The target was a bacterial head-tail adaptor protein: MEPDFLALMPHTVTVEPLTGRDDYGRPTYGAAVQYRARVVGKQRLVRAADGAERVSATTVYVAGAPGIGPEDRITLPDGSQPPVLAVSRVPDERGAHHEVVYCG

The starting design was an 81-residue minibinder: GLREQIRTLEYIKSSIQRAGRPSRTDIRLAKILIKAAKSPTVKKMLKILYRAMKKQRPAQIIVFIIDMTIDEAEEELRRLQ

Folding the sequences together gives this model.
Amino acid sequence: MEPDFLALMPHTVTVEPLTGRDDYGRPTYGAAVQYRARVVGKQRLVRAADGAERVSATTVYVAGAPGIGPEDRITLPDGSQPPVLAVSRVPDERGAHHEVVYCG
Amino acid sequence: GLREQIRTLEYIKSSIQRAGRPSRTDIRLAKILIKAAKSPTVKKMLKILYRAMKKQRPAQIIVFIIDMTIDEAEEELRRLQ
Repeated sequence: MEPDFLALMPHTVTVEPLTGRDDYGRPTYGAAVQYRARVVGKQRLVRAADGAERVSATTVYVAGAPGIGPEDRITLPDGSQPPVLAVSRVPDERGAHHEVVYCG
Repeated sequence: GLREQIRTLEYIKSSIQRAGRPSRTDIRLAKILIKAAKSPTVKKMLKILYRAMKKQRPAQIIVFIIDMTIDEAEEELRRLQ
């Protein structure tokens, strides 16, 4: 990712990928990975992974396209862990440029 | 001021979304915004926008830069009130 674009991403978020569920149906997560990001508190209507329209309270623009999924756990700079409602991948001339993670 | 800069950025964004690329007028407006900007942070973001427009980056990338610049300008405007 070029320096100009990284300069627009002053925050760091932590993502723990879903790895499965325990005997009680609770999600289990893999190793935490940090990503450069920009976290914006704007209300937006999005179509969630289950097809329902939901209100996103927080949008996270993630550097690169790491493949964040809707069942992954994201930790924002304030320590909160809102649900991931939807993820969009934004391409450029070379392929995937960044991801937009819409959080509840 | 910041309000006028936000309005100009919204105009440029709409123009790019309609045309699929920045026009010569859009690029000229971005250069004017750089000269007028008082905020070091907003000025830096406008320079990034201008470079992306001159390089003819994909419209969605240019629009992303515009959106981030508007968000910063709006936050700075709130701090002035």

The site centered on the target's helical F5 and L8, its strand residues Y61 and H98, and nearby H97. The target's acidic E2, D4, D92 and E93 lay toward one end, and its basic R38 and K42 toward the other. The binder covered this surface with helices 3 and 4 and the loop between them. All structures and outcomes described here were computed, and none was measured.

The first step, K43→R in binder helix 3, improved the modelled interface. Neither side chain made steady contact with the target, and both are positively charged. Elsewhere, binder D71 switched its salt bridge from target K42 to R38, and binder F64 and M68 reached target H97 and L8, respectively. The benefit may have been indirect, and R43 was carried forward into the parent sequence.

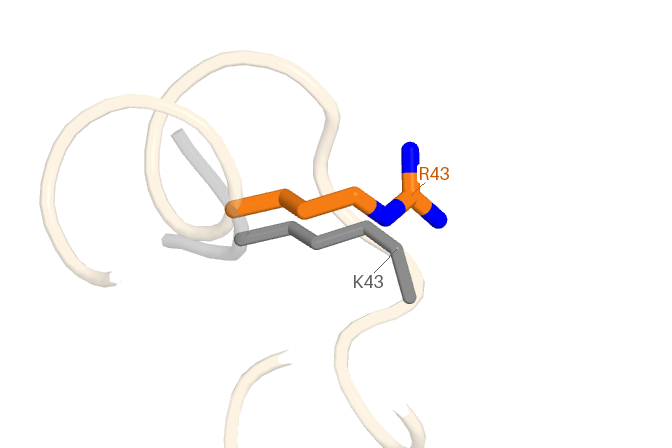
K43→R, with the old side chain in gray and the new one in orange; target residues, blue in these close-ups, are too distant to be drawn here. Only one of the repeated predictions is pictured each time, with dashes for its possible hydrogen bonds; a bond that most other predictions lack is treated as absent in the text.

Q5→M, in binder helix 1, scored below the parent sequence. This position had no lasting target contact with either residue. Binder D71 returned to target K42 and binder F64 left target H97, but the contacts offered no direct explanation for the decline.

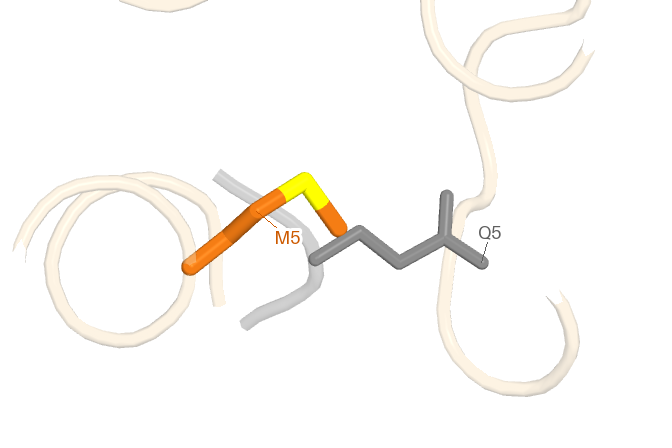
Q5→M, with no target residue near enough to be drawn.

E72→Q in helix 4 was disfavored by the calculation. The glutamate had formed a salt bridge with target R38, which the glutamine only grazed. Because the two side chains are nearly the same shape, the negative charge was probably what mattered.

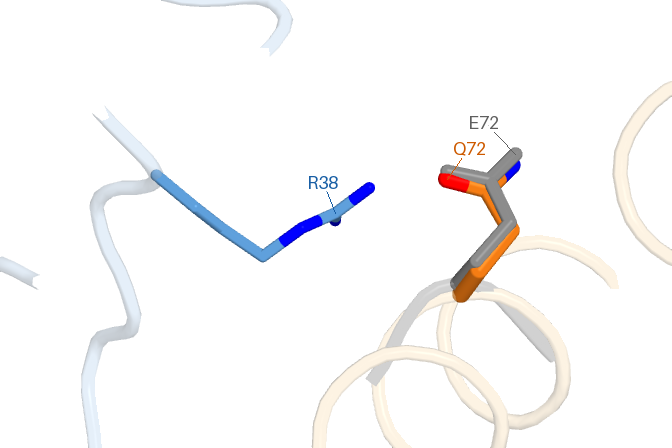
E72→Q beside target R38.

With R57→N, in the loop before helix 4, the modelled interface deteriorated sharply. The arginine had formed salt bridges with target E2, D92 and E93 and rested against target F5. The short, neutral asparagine kept no steady contact at all. This acidic cluster appeared to need a long, positively charged partner.

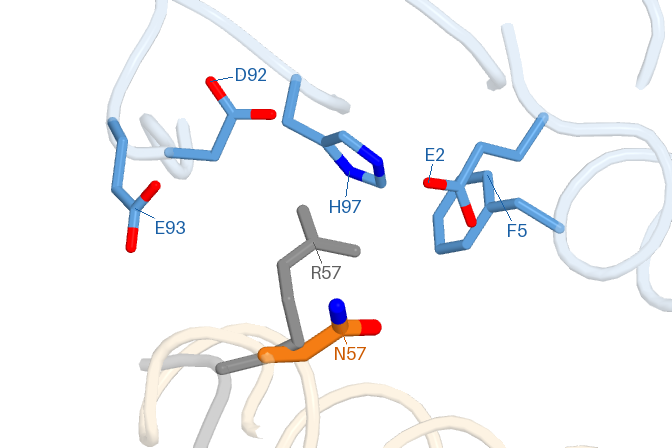
R57→N with target E2, F5, D92, E93 and H97.

M68→F in helix 4 left predicted binding about the same and was not kept. The phenylalanine preserved the methionine's packing against target L8, R38 and Y61 and added F5. However, binder F64, one turn away, traded target L8, M9 and H97 for V90 and V100. The larger ring seemed to redistribute the packing without improving it.

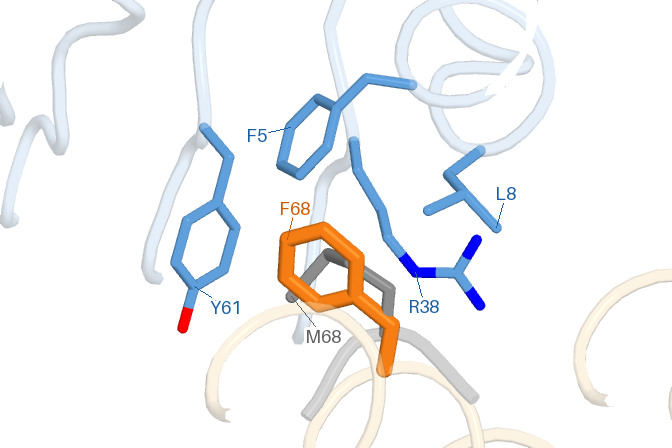
M68→F among target F5, L8, R38 and Y61.

I61→V, also in helix 4, gave a poorer predicted binder. Isoleucine had touched target F5, D92 and H97, whereas valine, one carbon smaller, reached only D92. Binder Q60 also lost its hydrogen bond to the backbone of target P91. In this parent sequence, with F64 nearby, the shorter side chain may have left the packing too loose.

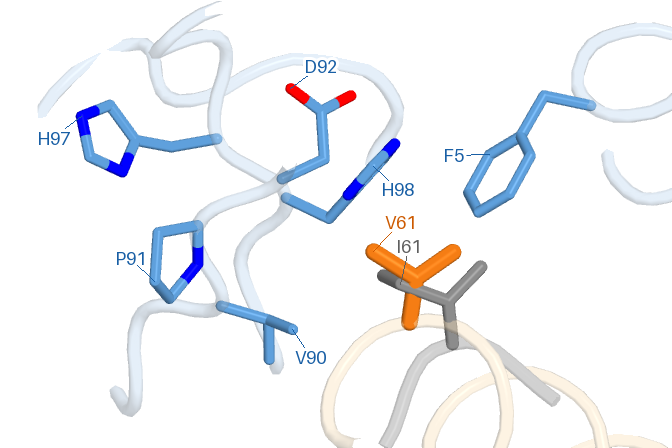
I61→V with target F5, D92, H97 and their neighbors.

The substitution I48→D in helix 3 was expected to reduce affinity greatly. The isoleucine had lain against target D4, so the aspartate brought one negative charge close to another. Binder I65 also lost contact with target L8. Charge repulsion, together with the loss of nonpolar surface, was the likely cause.

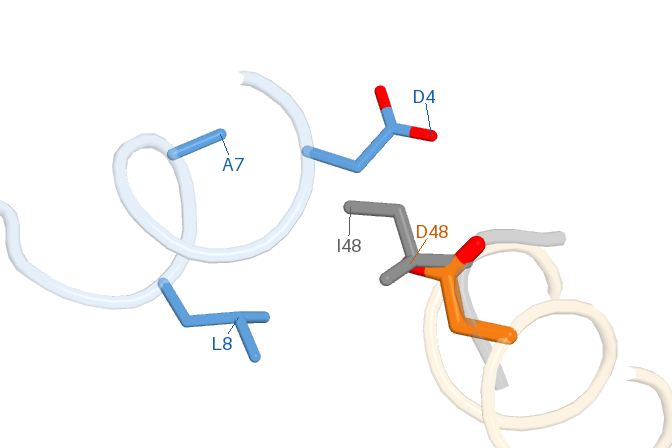
I48→D near target D4, A7 and L8.

Q60→I in helix 4 scored below the parent sequence. Both residues packed against target V90, but isoleucine has no polar group to replace the glutamine's hydrogen bond to the backbone of target P91. Binder R57 and P58 also stopped packing against target E93. A polar side chain seemed to suit this position better.

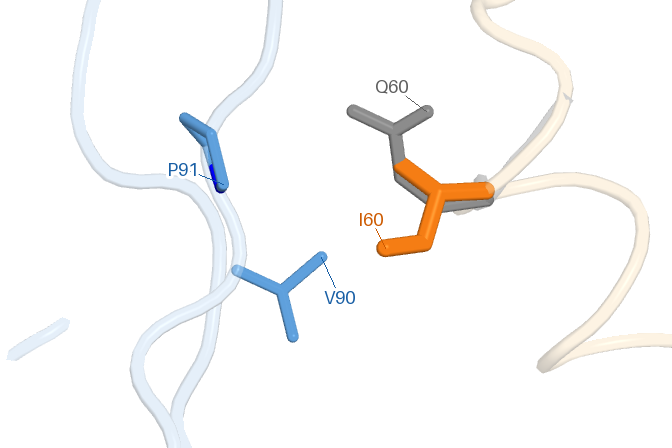
Q60→I beside target V90 and P91.

The calculation disfavored I48→F. The ring kept the contact with target D4 and extended to F5 and L8, but binder F64 and I65 both lost their hold on L8. The bulkier residue may have gained its contacts at the expense of helix 4.

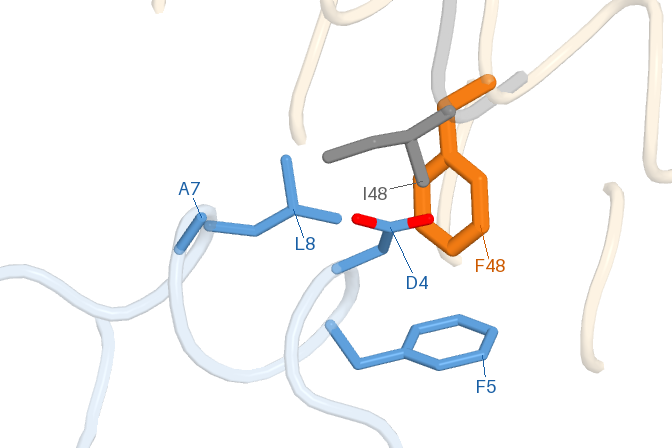
I48→F with target D4, F5, A7 and L8.

F64→N, in the middle of helix 4, produced a far better predicted binder. The phenylalanine had spread across target F5, L8, M9, Y61, H97 and H98. Asparagine retained only Y61 and H98, but formed a hydrogen bond to H98. Meanwhile, binder M68 extended to target F5 and M9, and binder I48 regained target L8.

A small amide plausibly suited the polar histidine while leaving the nonpolar patch to its neighbors. The gain came even though binder Q60 lost its hydrogen bond to target P91 and the binder's loop packed less against target E93. N64 joined R43 in the parent sequence.

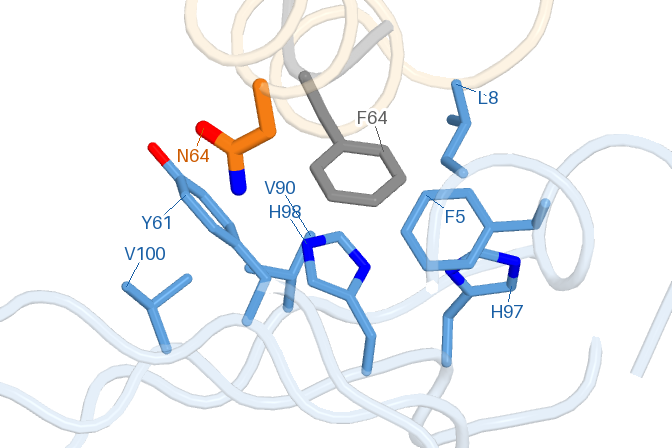
F64→N with target F5, L8, Y61, H97, H98 and their neighbors.

P58→I, in the loop, made no appreciable difference to the modelled interface and was set aside. The proline had packed against target D92, and the isoleucine touched both D92 and E93. Binder R57, however, lost its salt bridge to E93, so the changes may have cancelled.

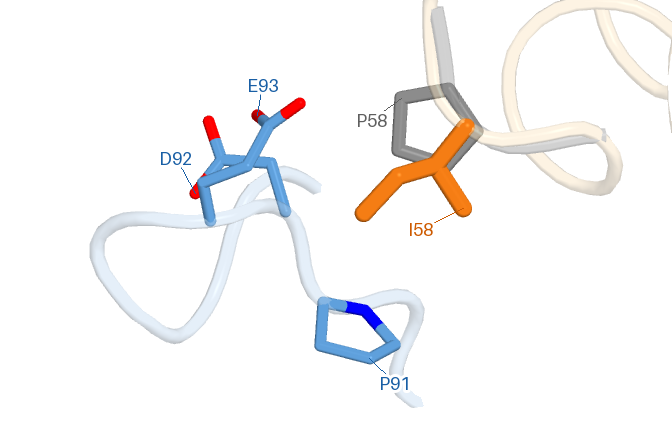
P58→I beside target P91, D92 and E93.

I65→W in helix 4 was expected to reduce affinity. Tryptophan met the same target residues as isoleucine, F5 and L8, while binder M68 lost contact with target M9. The large indole found no new partner and may have disturbed the packing around it.

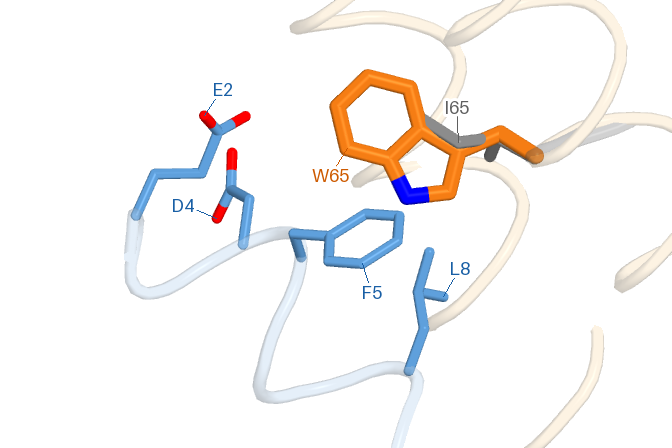
I65→W with target E2, D4, F5 and L8.

The modelled interface deteriorated greatly with I61→F. In this parent sequence the isoleucine packed only against target H97, and the phenylalanine added F5 and H98. Binder N64 lost its packing against target H98, and binder I65 lost target F5. The ring probably crowded space that these neighbors had used better.

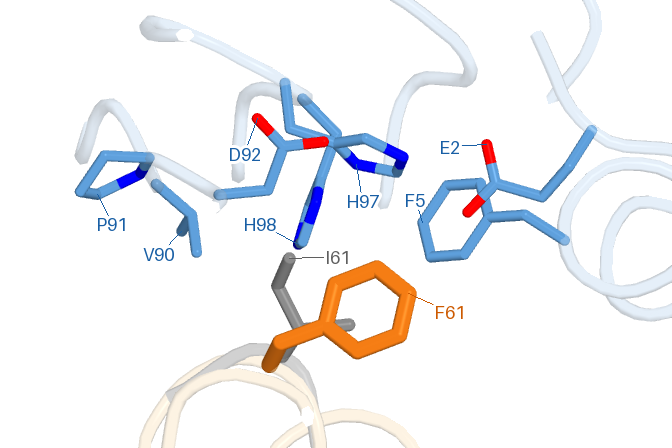
I61→F with target F5, H97, H98 and surrounding residues.

I48→F, now tried alongside N64, again scored below the parent sequence. The ring kept the isoleucine's contacts with target D4 and L8 and added A7, with no losses elsewhere. The contacts did not explain this result, and displacement of helix 4 could not account for both attempts. Phenylalanine simply appeared to fit here less well than isoleucine.

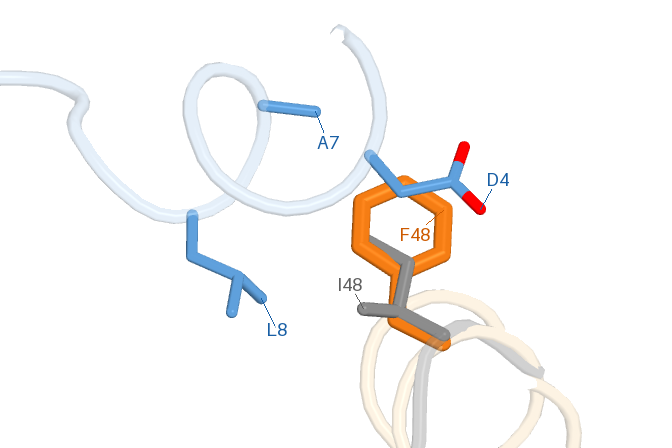
I48→F with target D4, A7 and L8.

I61→T scored about level with the parent sequence and was not adopted. Threonine touched target F5 and H98 in place of H97, and binder N64 lost its packing against H98. Since that loss also accompanied phenylalanine, bulk was the likelier reason for the ring's large penalty. The similarly sized valine had been disfavored, but alongside F64, so either the hydroxyl or the changed surroundings could explain the difference.

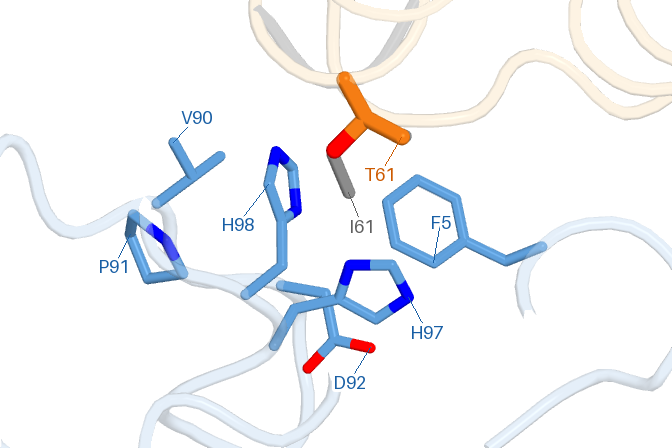
I61→T with target F5, H97, H98 and their neighbors.

K44→N in helix 3 was neutral in the calculation and was not retained. The lysine had only brushed target A7, and the asparagine made no steady contact. This position seemed to contribute little to the interface.

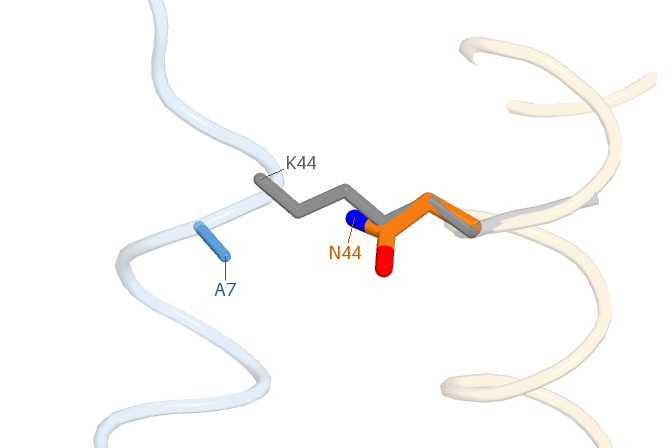
K44→N near target A7.

Q60→E left the expected affinity essentially unchanged, and glutamine stayed. Both side chains packed against target V90. The hydrogen bond to target P91 was already absent from this parent sequence, which may be why a polar residue of the same shape served equally well despite its charge.

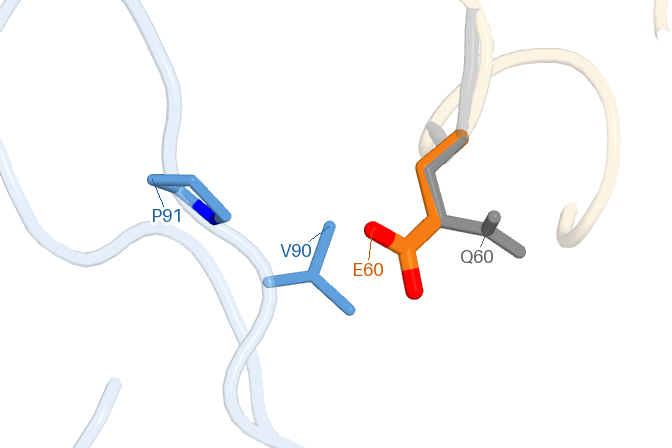
Q60→E beside target V90 and P91.

E10→K in helix 1 gave neither a better nor a poorer predicted binder and was not kept. Neither residue had steady contact with the target, which probably explains why even a charge reversal mattered so little.

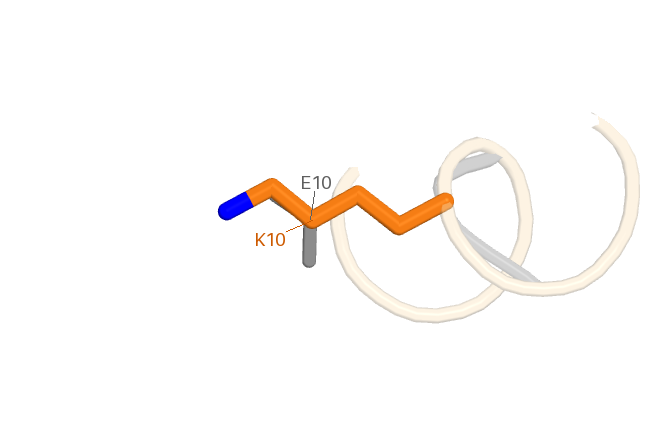
E10→K, with no target residue close enough to be drawn.

The best design overall carried K43→R and F64→N. It scored far above the starting design, and its interface was predicted with confidence.

Its sequence was: GLREQIRTLEYIKSSIQRAGRPSRTDIRLAKILIKAAKSPTVRKMLKILYRAMKKQRPAQIIVNIIDMTIDEAEEELRRLQ

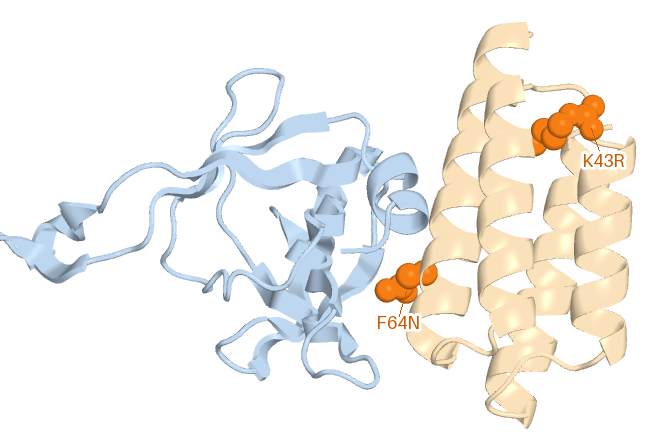
The whole final complex, with the target in pale blue, the binder in pale orange and the side chains that differ from the start as orange spheres.

The predictions favored a binder that matched the charge at each end of the site. A long, positive side chain at binder position 57 suited target E2, D92 and E93, and a negative one at 72 suited target R38. Binder R51 paired with target D4, and binder D71 and E74 with target K42, although these positions were never varied. Away from the contacts, arginine was favored over lysine at binder position 43, for no evident reason.

In the center, the largest predicted gain came from a small polar residue, binder N64, hydrogen-bonded to target H98. Around it, the medium-sized nonpolar binder residues I48, I65 and M68 covered the patch around target F5 and L8. Binder position 61 accepted isoleucine or, alongside N64, threonine, and position 60 did equally well there with glutamine or glutamate.

The calculation argued against a negative charge facing target D4, against removing the charge at binder 57 or 72, and, at least alongside F64, against isoleucine at 60 or valine at 61. It also disfavored aromatic rings at binder 48, 61, 64 and 65, while a ring at 68 was merely tolerated. On this target, a side chain that touched more residues often made a poorer predicted binder.